An arginine on a helix of the target, small ribosomal subunit protein bS18 from Frankiaceae, lay between the VH and VL domains of the starting antibody Fv and was contacted by both. All structures and binding effects described here were computed, and none was measured.

Target sequence: MTNRQRRPVKNPRKKPDILIERGITYVDYKDTALLRMFISDRGKIRSRRVTGLTPKQHREIARAIKNAREMALLPYSTRPR

Starting Fv: VH: QVQLQQSRAELARPGASVKMSCKASGYTFSKGVIQWVKQRPGQALEWIGYIIIAKDEVKNNQKFKDKATLTADKSSSTAYMQLSSLTSDDSAVYYCARLGFNTDYWGQGTTLTVSS VL: DIVLTQSPAILSVTPGDSVSLSCRASQSIEFRLHWYQQRSHESPRLLITYTDVLASGIPSRFSGNGSGTDFTLNINSVETEDFGMYFCQQTSSDQKTFGGGTKLEIK

Predicted starting complex, target first:
Amino acid sequence: MTNRQRRPVKNPRKKPDILIERGITYVDYKDTALLRMFISDRGKIRSRRVTGLTPKQHREIARAIKNAREMALLPYSTRPR
Amino acid sequence: QVQLQQSRAELARPGASVKMSCKASGYTFSKGVIQWVKQRPGQALEWIGYIIIAKDEVKNNQKFKDKATLTADKSSSTAYMQLSSLTSDDSAVYYCARLGFNTDYWGQGTTLTVSS
Amino acid sequence: DIVLTQSPAILSVTPGDSVSLSCRASQSIEFRLHWYQQRSHESPRLLITYTDVLASGIPSRFSGNGSGTDFTLNINSVETEDFGMYFCQQTSSDQKTFGGGTKLEIK
């Protein structure tokens, strides 16, 4: 028997929004320097726990990174097909 | 080009208040975030706070919440910091900065001297 | 508040030397560390944001690395214009703090 329910959420840590920390009120998907701060050294998109973004902001950033990669403005984290 | 022009040096007496200005040009002021920083002579930088211009929303260093009041006037593209109840510990250079992702733009600083 | 400890306090070097400046945080700040330069009688200048992102207009001889609590600013082949103060800043909490600084001076 599993122990009652899903594992408890313990002290969800909200970090300050990194966009506002650097004065960014609008994300331009063509600003590849900006988009790189949301990508780790291994090319993975950083999680919301780390960036402090809302779910909506995170989806917009992820979409912008996908678009930039498809336009060859940013590298992929692993070899794309 | 982005420029921040800060107001002239101030000389004040203990107990007084002063209001410094930081006039911005070269970008859309309402889209910016203005940070304020204190530096006493020969000392490290201290973060005072920032104001998100579009929202008129301020984040303060707790040490300065009753000392410094951050405001902005969008029509004149000017940010303000008022320091109240001045003491000699408030003697410092005060910088404003427009935050950017990978470049900041800093004013030249305003020197405040509080003397008896 | 998160305390940032910079070392050494003073670093005396000859132009051409390569150096590393340390910034240690009292608790994890993940990647939210920034480096500033302040030359004598000048306003601060952003060098590195978010640990390792080189600021616009900053020469590539500057680089940053680290994570968690231990961070490093590297200057490869120091030039005469590099002498001055260097401050780290954390933005991991609402209460932003700076380190005490490292003075880079000519030997």
């Amino acid at each position: 028997m599993t122990n009652r329910q899903r594992r408890p959420v313990k002290n969800p840590r909200k970090k300050p929004d990194i966009l506002i920390e650097r004065g960014i009120t609008y994300v331009d998907y063509k600003d590849t320097a900006l988009l790189r701060m949301f990508i780790s050294d291994r090319g993975k998109i950083r999680s919301r726990r780390v960036t402090g973004l809302t779910p909506k902001q995170h989806r917009e950033i992820a979409r912008a990174i996908k678009n930039a990669r498809e336009m060859a403005l940013l590298p992929y984290s692993t070899r794309p097909r | 080009q982005v420029q921040l022009q800060q107001s002239r040096a101030e000389l004040a007496r203990p107990g007084a208040s002063v209001k410094m200005s930081c006039k911005a040009s070269g970008y859309t002021f309402s889209k910016g975030v203005i940070q304020w920083v204190k530096q006493r002579p020969g000392q490290a930088l201290e973060w005072i706070g920032y104001i998100i211009i579009a929202k008129d929303e301020v984040k303060n260093n707790q040490k300065f919440k009753d000392k410094a009041t951050l405001t902005a006037d969008k029509s004149s593209s000017t940010a303000y910091m008022q320091l109240s109840s001045l003491t000699s510990d408030d003697s410092a250079v005060y910088y404003c900065a427009r935050l950017g992702f990978n470049t900041d733009y800093w004013g030249q600083g305003t020197t405040l001297t509080v003397s008896s | 508040d998160i305390v940032l400890t910079q070392s050494p306090a003073i670093l005396s070097v000859t132009p051409g030397d390569s150096v590393s400046l340390s910034c240690r945080a009292s608790q994890s700040i993940e990647f939210r560390l920034h480096w500033y330069q302040q030359r004598s009688h000048e306003s601060p200048r952003l060098l590195i944001t978010y640990t390792d992102v080189l600021a616009s207009g900053i020469p590539s001889r500057f680089s940053g690395n680290g994570s968690g609590t231990d961070f490093t600013l590297n200057i490869n082949s120091v030039e005469t214009e590099d002498f001055g103060m260097y401050f780290c800043q954390q933005t991991s909490s609402d209460q932003k703090t700076f380190g005490g600084g490292t003075k880079l001076e000519i030997k």

Binder residues carry the prefix VH or VL, while target residues, such as that arginine, R22, carry none. Numbering runs sequentially along each chain and follows no antibody scheme. Each variant was made from the running best, initially the starting Fv.

Judged against the running best, the VL R32K and VL T91R variant had a far looser predicted hold on the target. In CDR-L1, VL R32 had formed a salt bridge with E21 and hydrogen bonds to the backbone of P16, V50 and T51. In CDR-L3, VL T91 had hydrogen-bonded to E21. Lysine may not have reproduced arginine's bonding geometry, but the variant could not be placed reliably enough to tell.

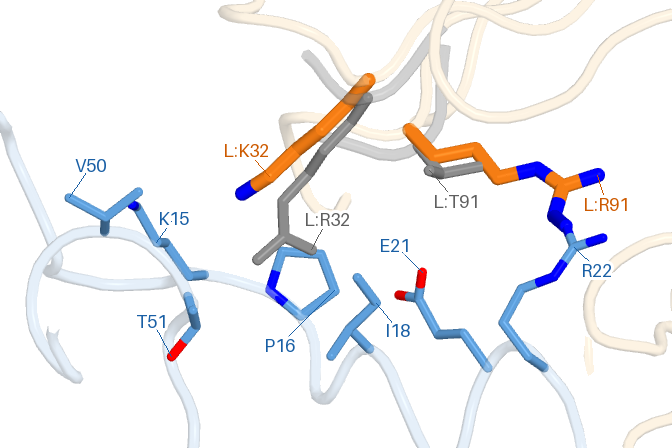
VL R32K and VL T91R near P16, E21, V50 and T51, with old side chains in gray, new ones in orange and target residues in blue. Dashes in these pictures mark polar contacts in a single prediction; some don't hold up in repeat predictions, and the text doesn't count them.

For this binder, VH L99F with VH N102L was predicted to be binding-neutral. Within CDR-H3, phenylalanine rested against R22 as leucine had, while VH L102 gave up a marginal contact with A33. A hydrogen bond from VL Y36 to R22 disappeared without evident cost.

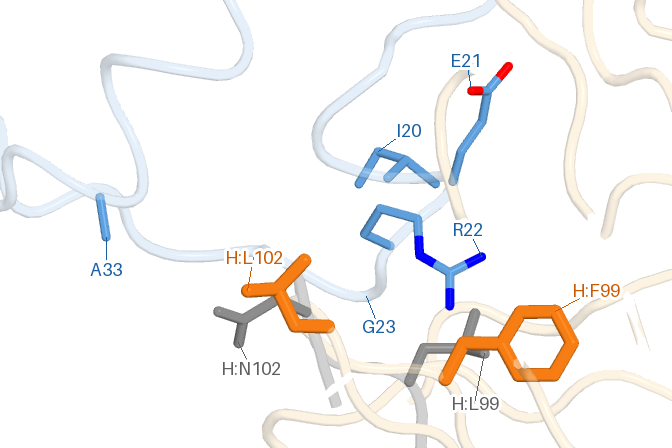
VH L99F and VH N102L near R22 and A33.

The VH F101S and VL D94G variant brought no predicted gain or loss. Serine in CDR-H3 still touched I24 and L34 but lacked phenylalanine's contacts with A33 and M37 and its backbone hydrogen bonds to R22. VH N102 settled against A33, perhaps compensating. In CDR-L3, VL G94 only grazed P16, as the aspartate had.

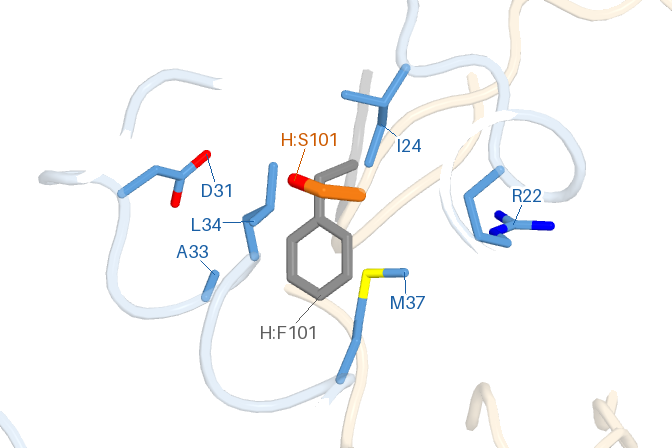
VH F101S among R22, I24, A33, L34 and M37.

Following VH Y50R and VH L99W, the modelled complex showed essentially unchanged binding. The tyrosine had lain against I20, whereas arginine found no stable partner. Tryptophan preserved leucine's contact with R22, although the salt bridge from VH D104 to R22 was lost.

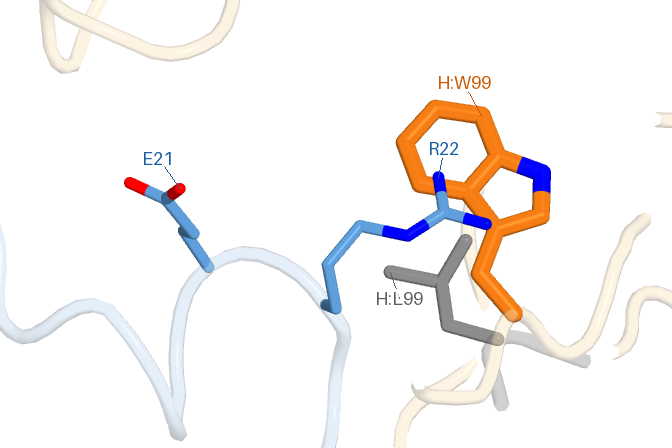
VH L99W beside E21 and R22, with the old binder superimposed on the new pose.

VL E30D with VL T91S made predicted binding no different. In CDR-L1, aspartate turned marginal contacts into a salt bridge with K15 and packing against V50. Serine kept threonine's hydrogen bond to E21 but not its packing, and VL Y36 released R22, so gains and losses may have cancelled.

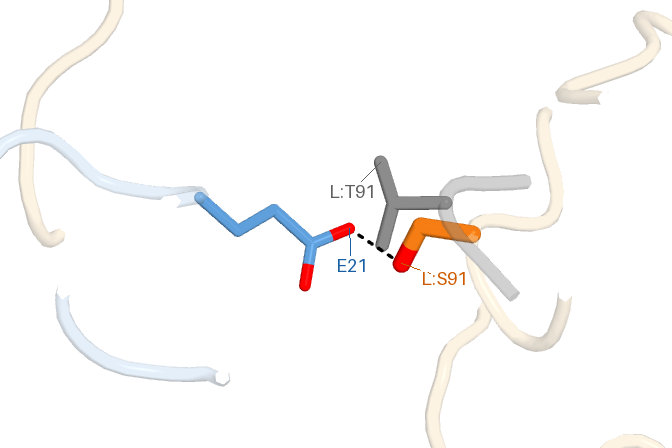
VL T91S beside E21.

Relative to the running best, the VH L99K and VL Y50P variant's computed hold was neither firmer nor looser. The CDR-L2 tyrosine had contacted I18, E21, R22 and M37, whereas proline hardly reached the target. The pose shifted, and VH G100 and VH D104 lost their bonds to R22. New interactions possibly offset this, including a salt bridge from VH K99 to E21 and a hydrogen bond from VL T49 to R22.

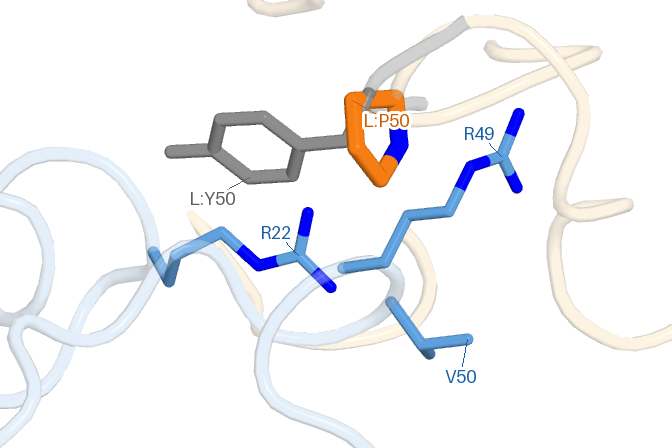
VL Y50P near R22, R49 and V50, with the old binder superimposed on the new pose.

In this Fv, VL S28V with VL R32T was computed to be neutral for binding. The first mutation removed only a faint CDR-L1 contact with K15. The second replaced arginine's backbone hydrogen bonds and E21 salt bridge with a glancing contact at I18. The contacts did not explain why so large a loss was tolerated.

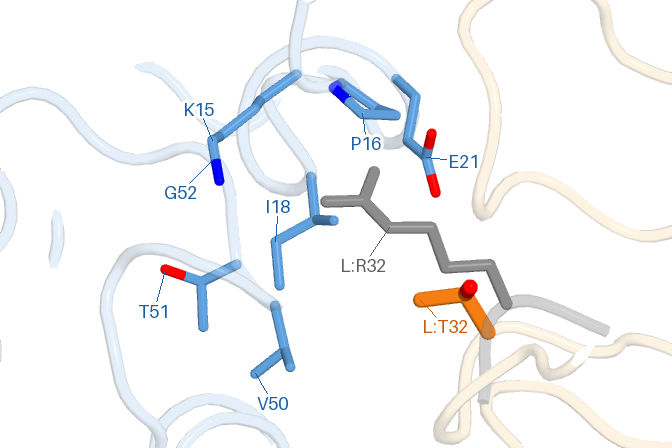
VL R32T near P16, I18, E21, V50 and T51.

The VL F31W and VL Y50H variant was predicted to bind better and became the running best. Tryptophan in CDR-L1 lay against I18, R46 and V50, as phenylalanine had, and its larger ring may have covered them more fully. Histidine retained tyrosine's packing with I18, R22 and M37 without its hydrogen bonds. Elsewhere, VL E30 gained a salt bridge with K15 and VL R32 lost its packing against P16. Neither mutation was tested alone.

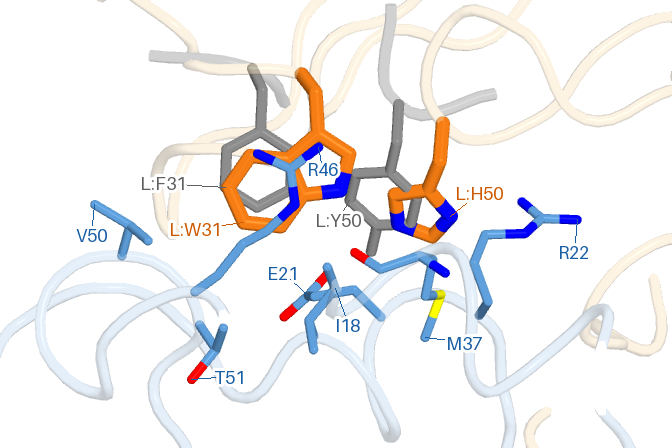
VL Y50H and VL F31W among I18, R22, M37, R46 and V50.

After VL R32L and VL S92F, the complex showed impaired predicted binding. A leucine side chain cannot donate the hydrogen bonds that arginine had made to the target backbone, and it scarcely reached I18. Phenylalanine in CDR-L3 leaned on K15, where serine had hydrogen-bonded. VH contacts with I20, G23 and T25 were also lost.

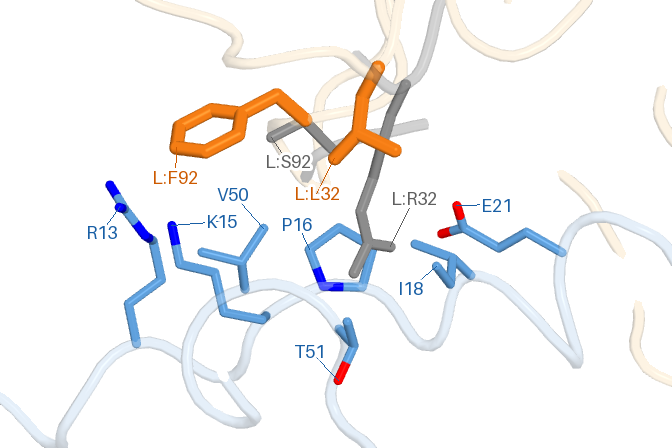
VL R32L and VL S92F near K15, P16, I18, V50 and T51.

VL R32Y with VL T49Q made predicted binding weaker. The framework residue VL T49 had only brushed R22, while VL R32 had bonded to the backbone of P16, V50 and T51. Removing arginine was therefore the likelier cause, although no dependable pose was obtained for the variant.

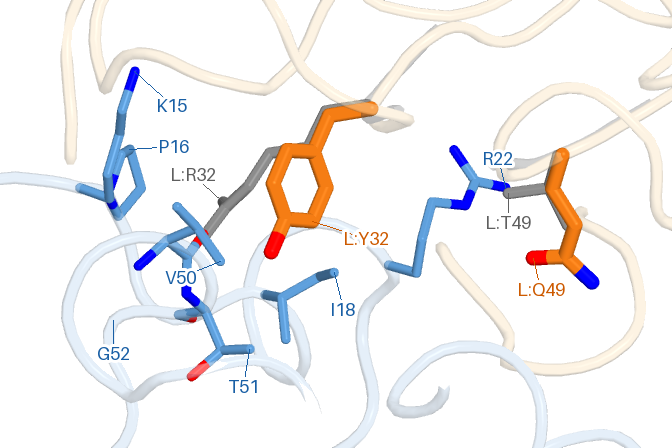
VL R32Y and VL T49Q near P16, R22, V50 and T51, with the variant superimposed on the earlier design's pose.

Compared with the running best, the VH L99R and VL R32Y variant's expected hold was far looser. Its placement was too uncertain to assign contacts. Besides removing the same CDR-L1 arginine, it put a positive charge where leucine had touched R22. Repulsion alone was a doubtful explanation, since lysine had been tolerated there in a shifted pose.

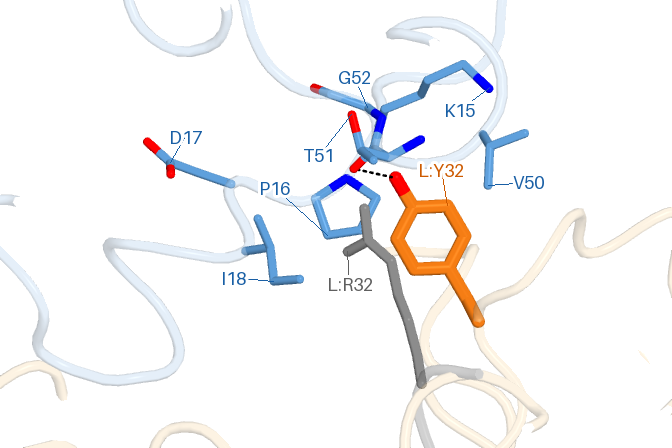
VL R32Y near P16, I18, V50 and T51.

For this binder, VL S28K with VL R32G was predicted to hinder binding. VL position 28 made no lasting contact before or after. Glycine lost all of arginine's interactions, which probably mattered more. Nearby, VL T91 no longer packed against E21, and VL S92 lost its hydrogen bond to K15.

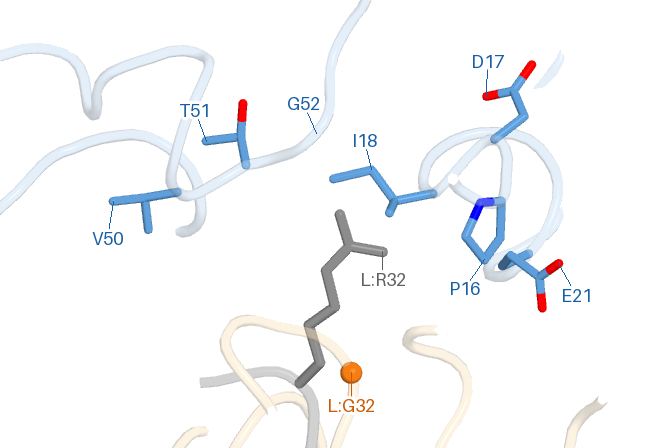
VL R32G near P16, I18, E21, V50 and T51.

The VL W31Q and VL K96N variant was predicted to bind worse and was dropped. Tryptophan had covered I18, R46 and V50, and VL K96 in CDR-L3 had formed a salt bridge with E21. Loss of the ring, the charge or both could have been responsible, but no trustworthy pose emerged.

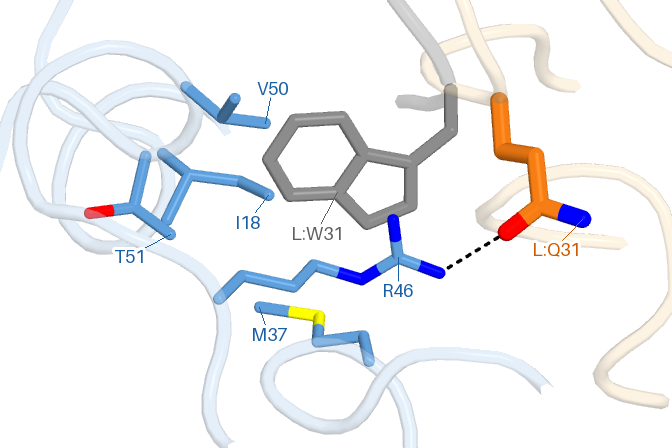
VL W31Q near I18, R46 and V50.

Following VL E30D and VL V53I, the modelled complex showed improved binding, and both mutations were carried forward. Aspartate kept glutamate's contacts with K15 and V50. In CDR-L2, valine had made no consistent contact, whereas the larger isoleucine reached R36 and M37. This added packing was a plausible source of the gain, though it was not isolated.

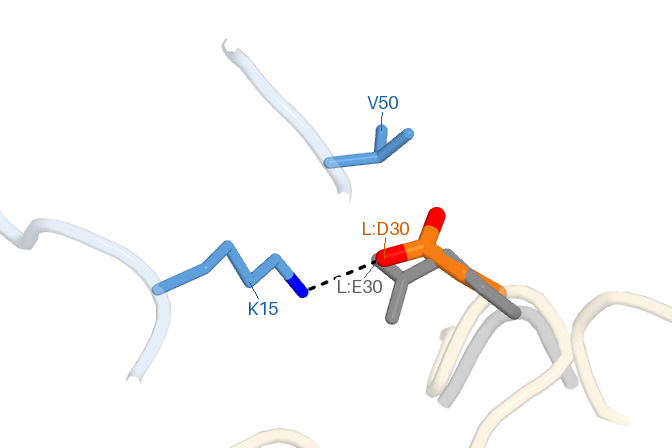
VL E30D beside K15 and V50.

VL W31R with VL R32W weakened computed binding. VL W31 had contacted I18, R46, V50 and T51 and hydrogen-bonded to the M37 backbone, but arginine there engaged nothing steadily. VL W32 lay against I18 and M37 without the former arginine's backbone bonds. New contacts, including a salt bridge from VL D30 to R46, came with VH losses at I20, G23 and T25. The ring and the charge appeared not to be interchangeable.

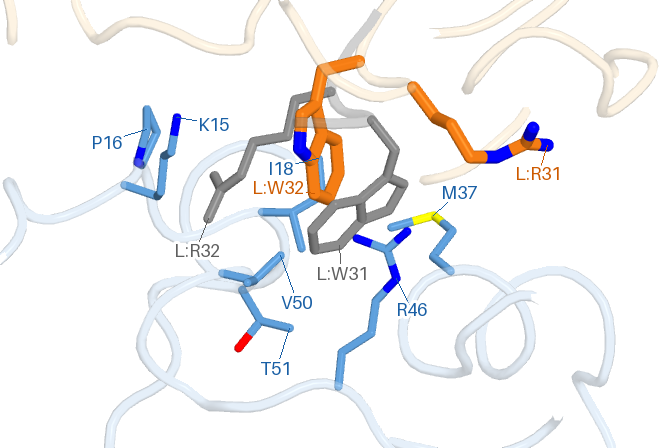
VL R32W and VL W31R among P16, I18, M37, R46 and V50.

Against the running best, the VL D52Y and VL S92R variant had a looser predicted hold. Tyrosine in CDR-L2 removed a negative charge near D41, rested on that residue and hydrogen-bonded to R46 and the I39 backbone. Arginine, however, replaced serine's hydrogen bond to K15 with a like charge close by. That repulsion, with lost contacts between VH Y50 and E21 and between VL H50 and M37, may have outweighed both tyrosine's contribution and new VL bonds to E21.

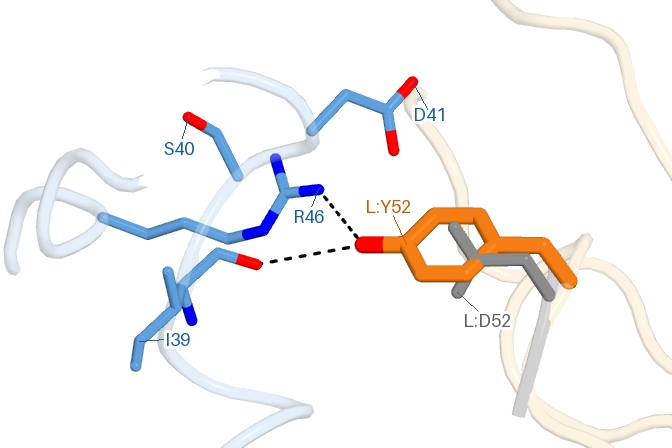
VL D52Y near I39, D41 and R46.

In this Fv, VH F101S with VL T49D was predicted to help binding greatly, and the variant became the running best. Aspartate formed a salt bridge with R22, which threonine had barely reached. Serine gave up most of phenylalanine's packing but still touched L34 and hydrogen-bonded to D31. VH N102 gained packing with A33 and VL R32 with P16, while VH contacts with I20, G23 and T25 were lost. Because VH F101S had earlier been part of a neutral variant, the salt bridge seemed the likelier contributor, but the different backgrounds left this unproven.

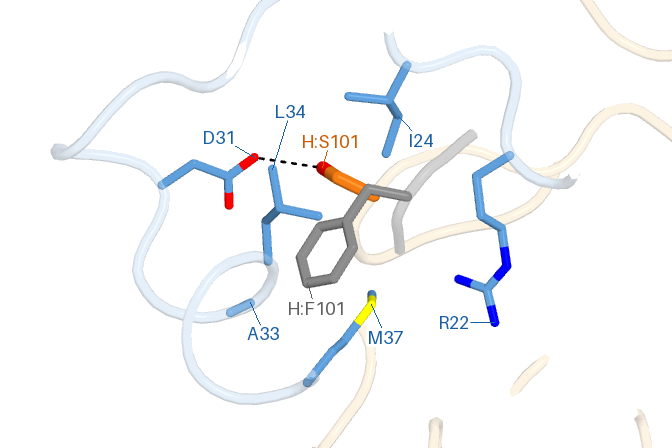
VH F101S among R22, D31, A33 and L34.

The VL I53L and VL S93D variant gave neither gain nor loss in predicted binding and was not retained. Leucine kept isoleucine's contacts with R36 and M37 but not A33, and VL H50 lost contact with M37. In CDR-L3, aspartate remained at the fringe of P16, like serine before it.

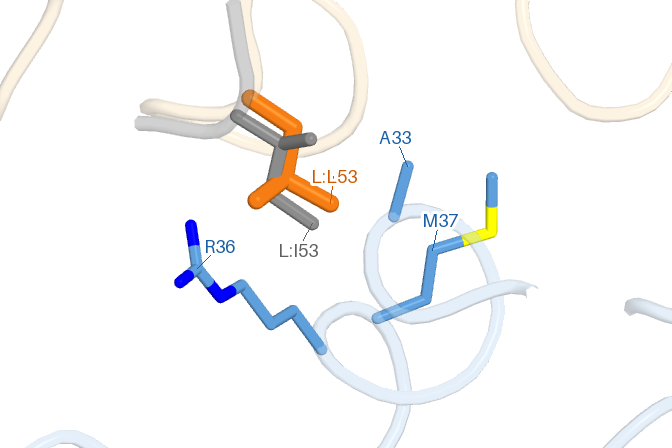
VL I53L beside A33, R36 and M37.

The best design overall combined VH F101S with VL E30D, VL F31W, VL T49D, VL Y50H and VL V53I. It was predicted to bind far better than the starting Fv, and its interface was modelled with confidence.

Final Fv: VH: QVQLQQSRAELARPGASVKMSCKASGYTFSKGVIQWVKQRPGQALEWIGYIIIAKDEVKNNQKFKDKATLTADKSSSTAYMQLSSLTSDDSAVYYCARLGSNTDYWGQGTTLTVSS VL: DIVLTQSPAILSVTPGDSVSLSCRASQSIDWRLHWYQQRSHESPRLLIDHTDILASGIPSRFSGNGSGTDFTLNINSVETEDFGMYFCQQTSSDQKTFGGGTKLEIK

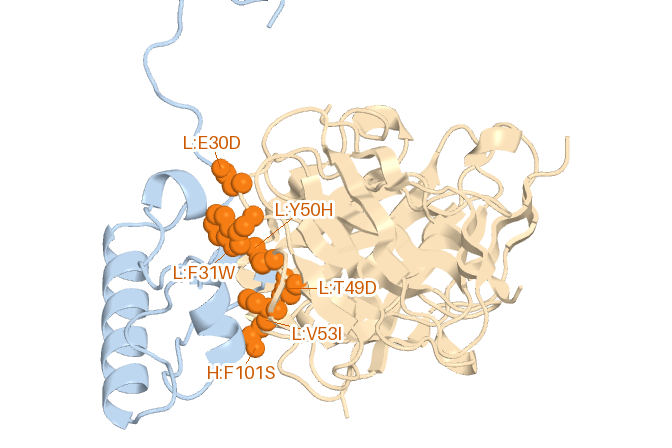
The final complex, with the target in pale blue, the binder in pale orange and side chains that differ from the start as orange spheres.

Taken together, the predictions favored a binder that met the target's charges with opposite ones: aspartate at VL 49 for R22, aspartate at VL 30 for K15, and lysine at VL 96 for E21. They also favored covering the nonpolar surface around I18, M37 and V50, with tryptophan at VL 31, histidine at VL 50, and isoleucine or leucine at VL 53. Hydrogen bonds came from arginine at VL 32 to the backbone of P16, V50 and T51, and from small polar serines at VL 92 and VH 101 to K15 and D31, respectively. VH 99 accepted several large side chains. Because mutations came in pairs, these individual preferences remained inferences.

The predictions disfavored replacing the ring at VL 31 with a polar or charged side chain, and placing a bulky or positive residue at VL 92 beside K15. They also disfavored giving up VL R32, as every variant lacking it fared worse except the one combining VL R32T with VL S28V.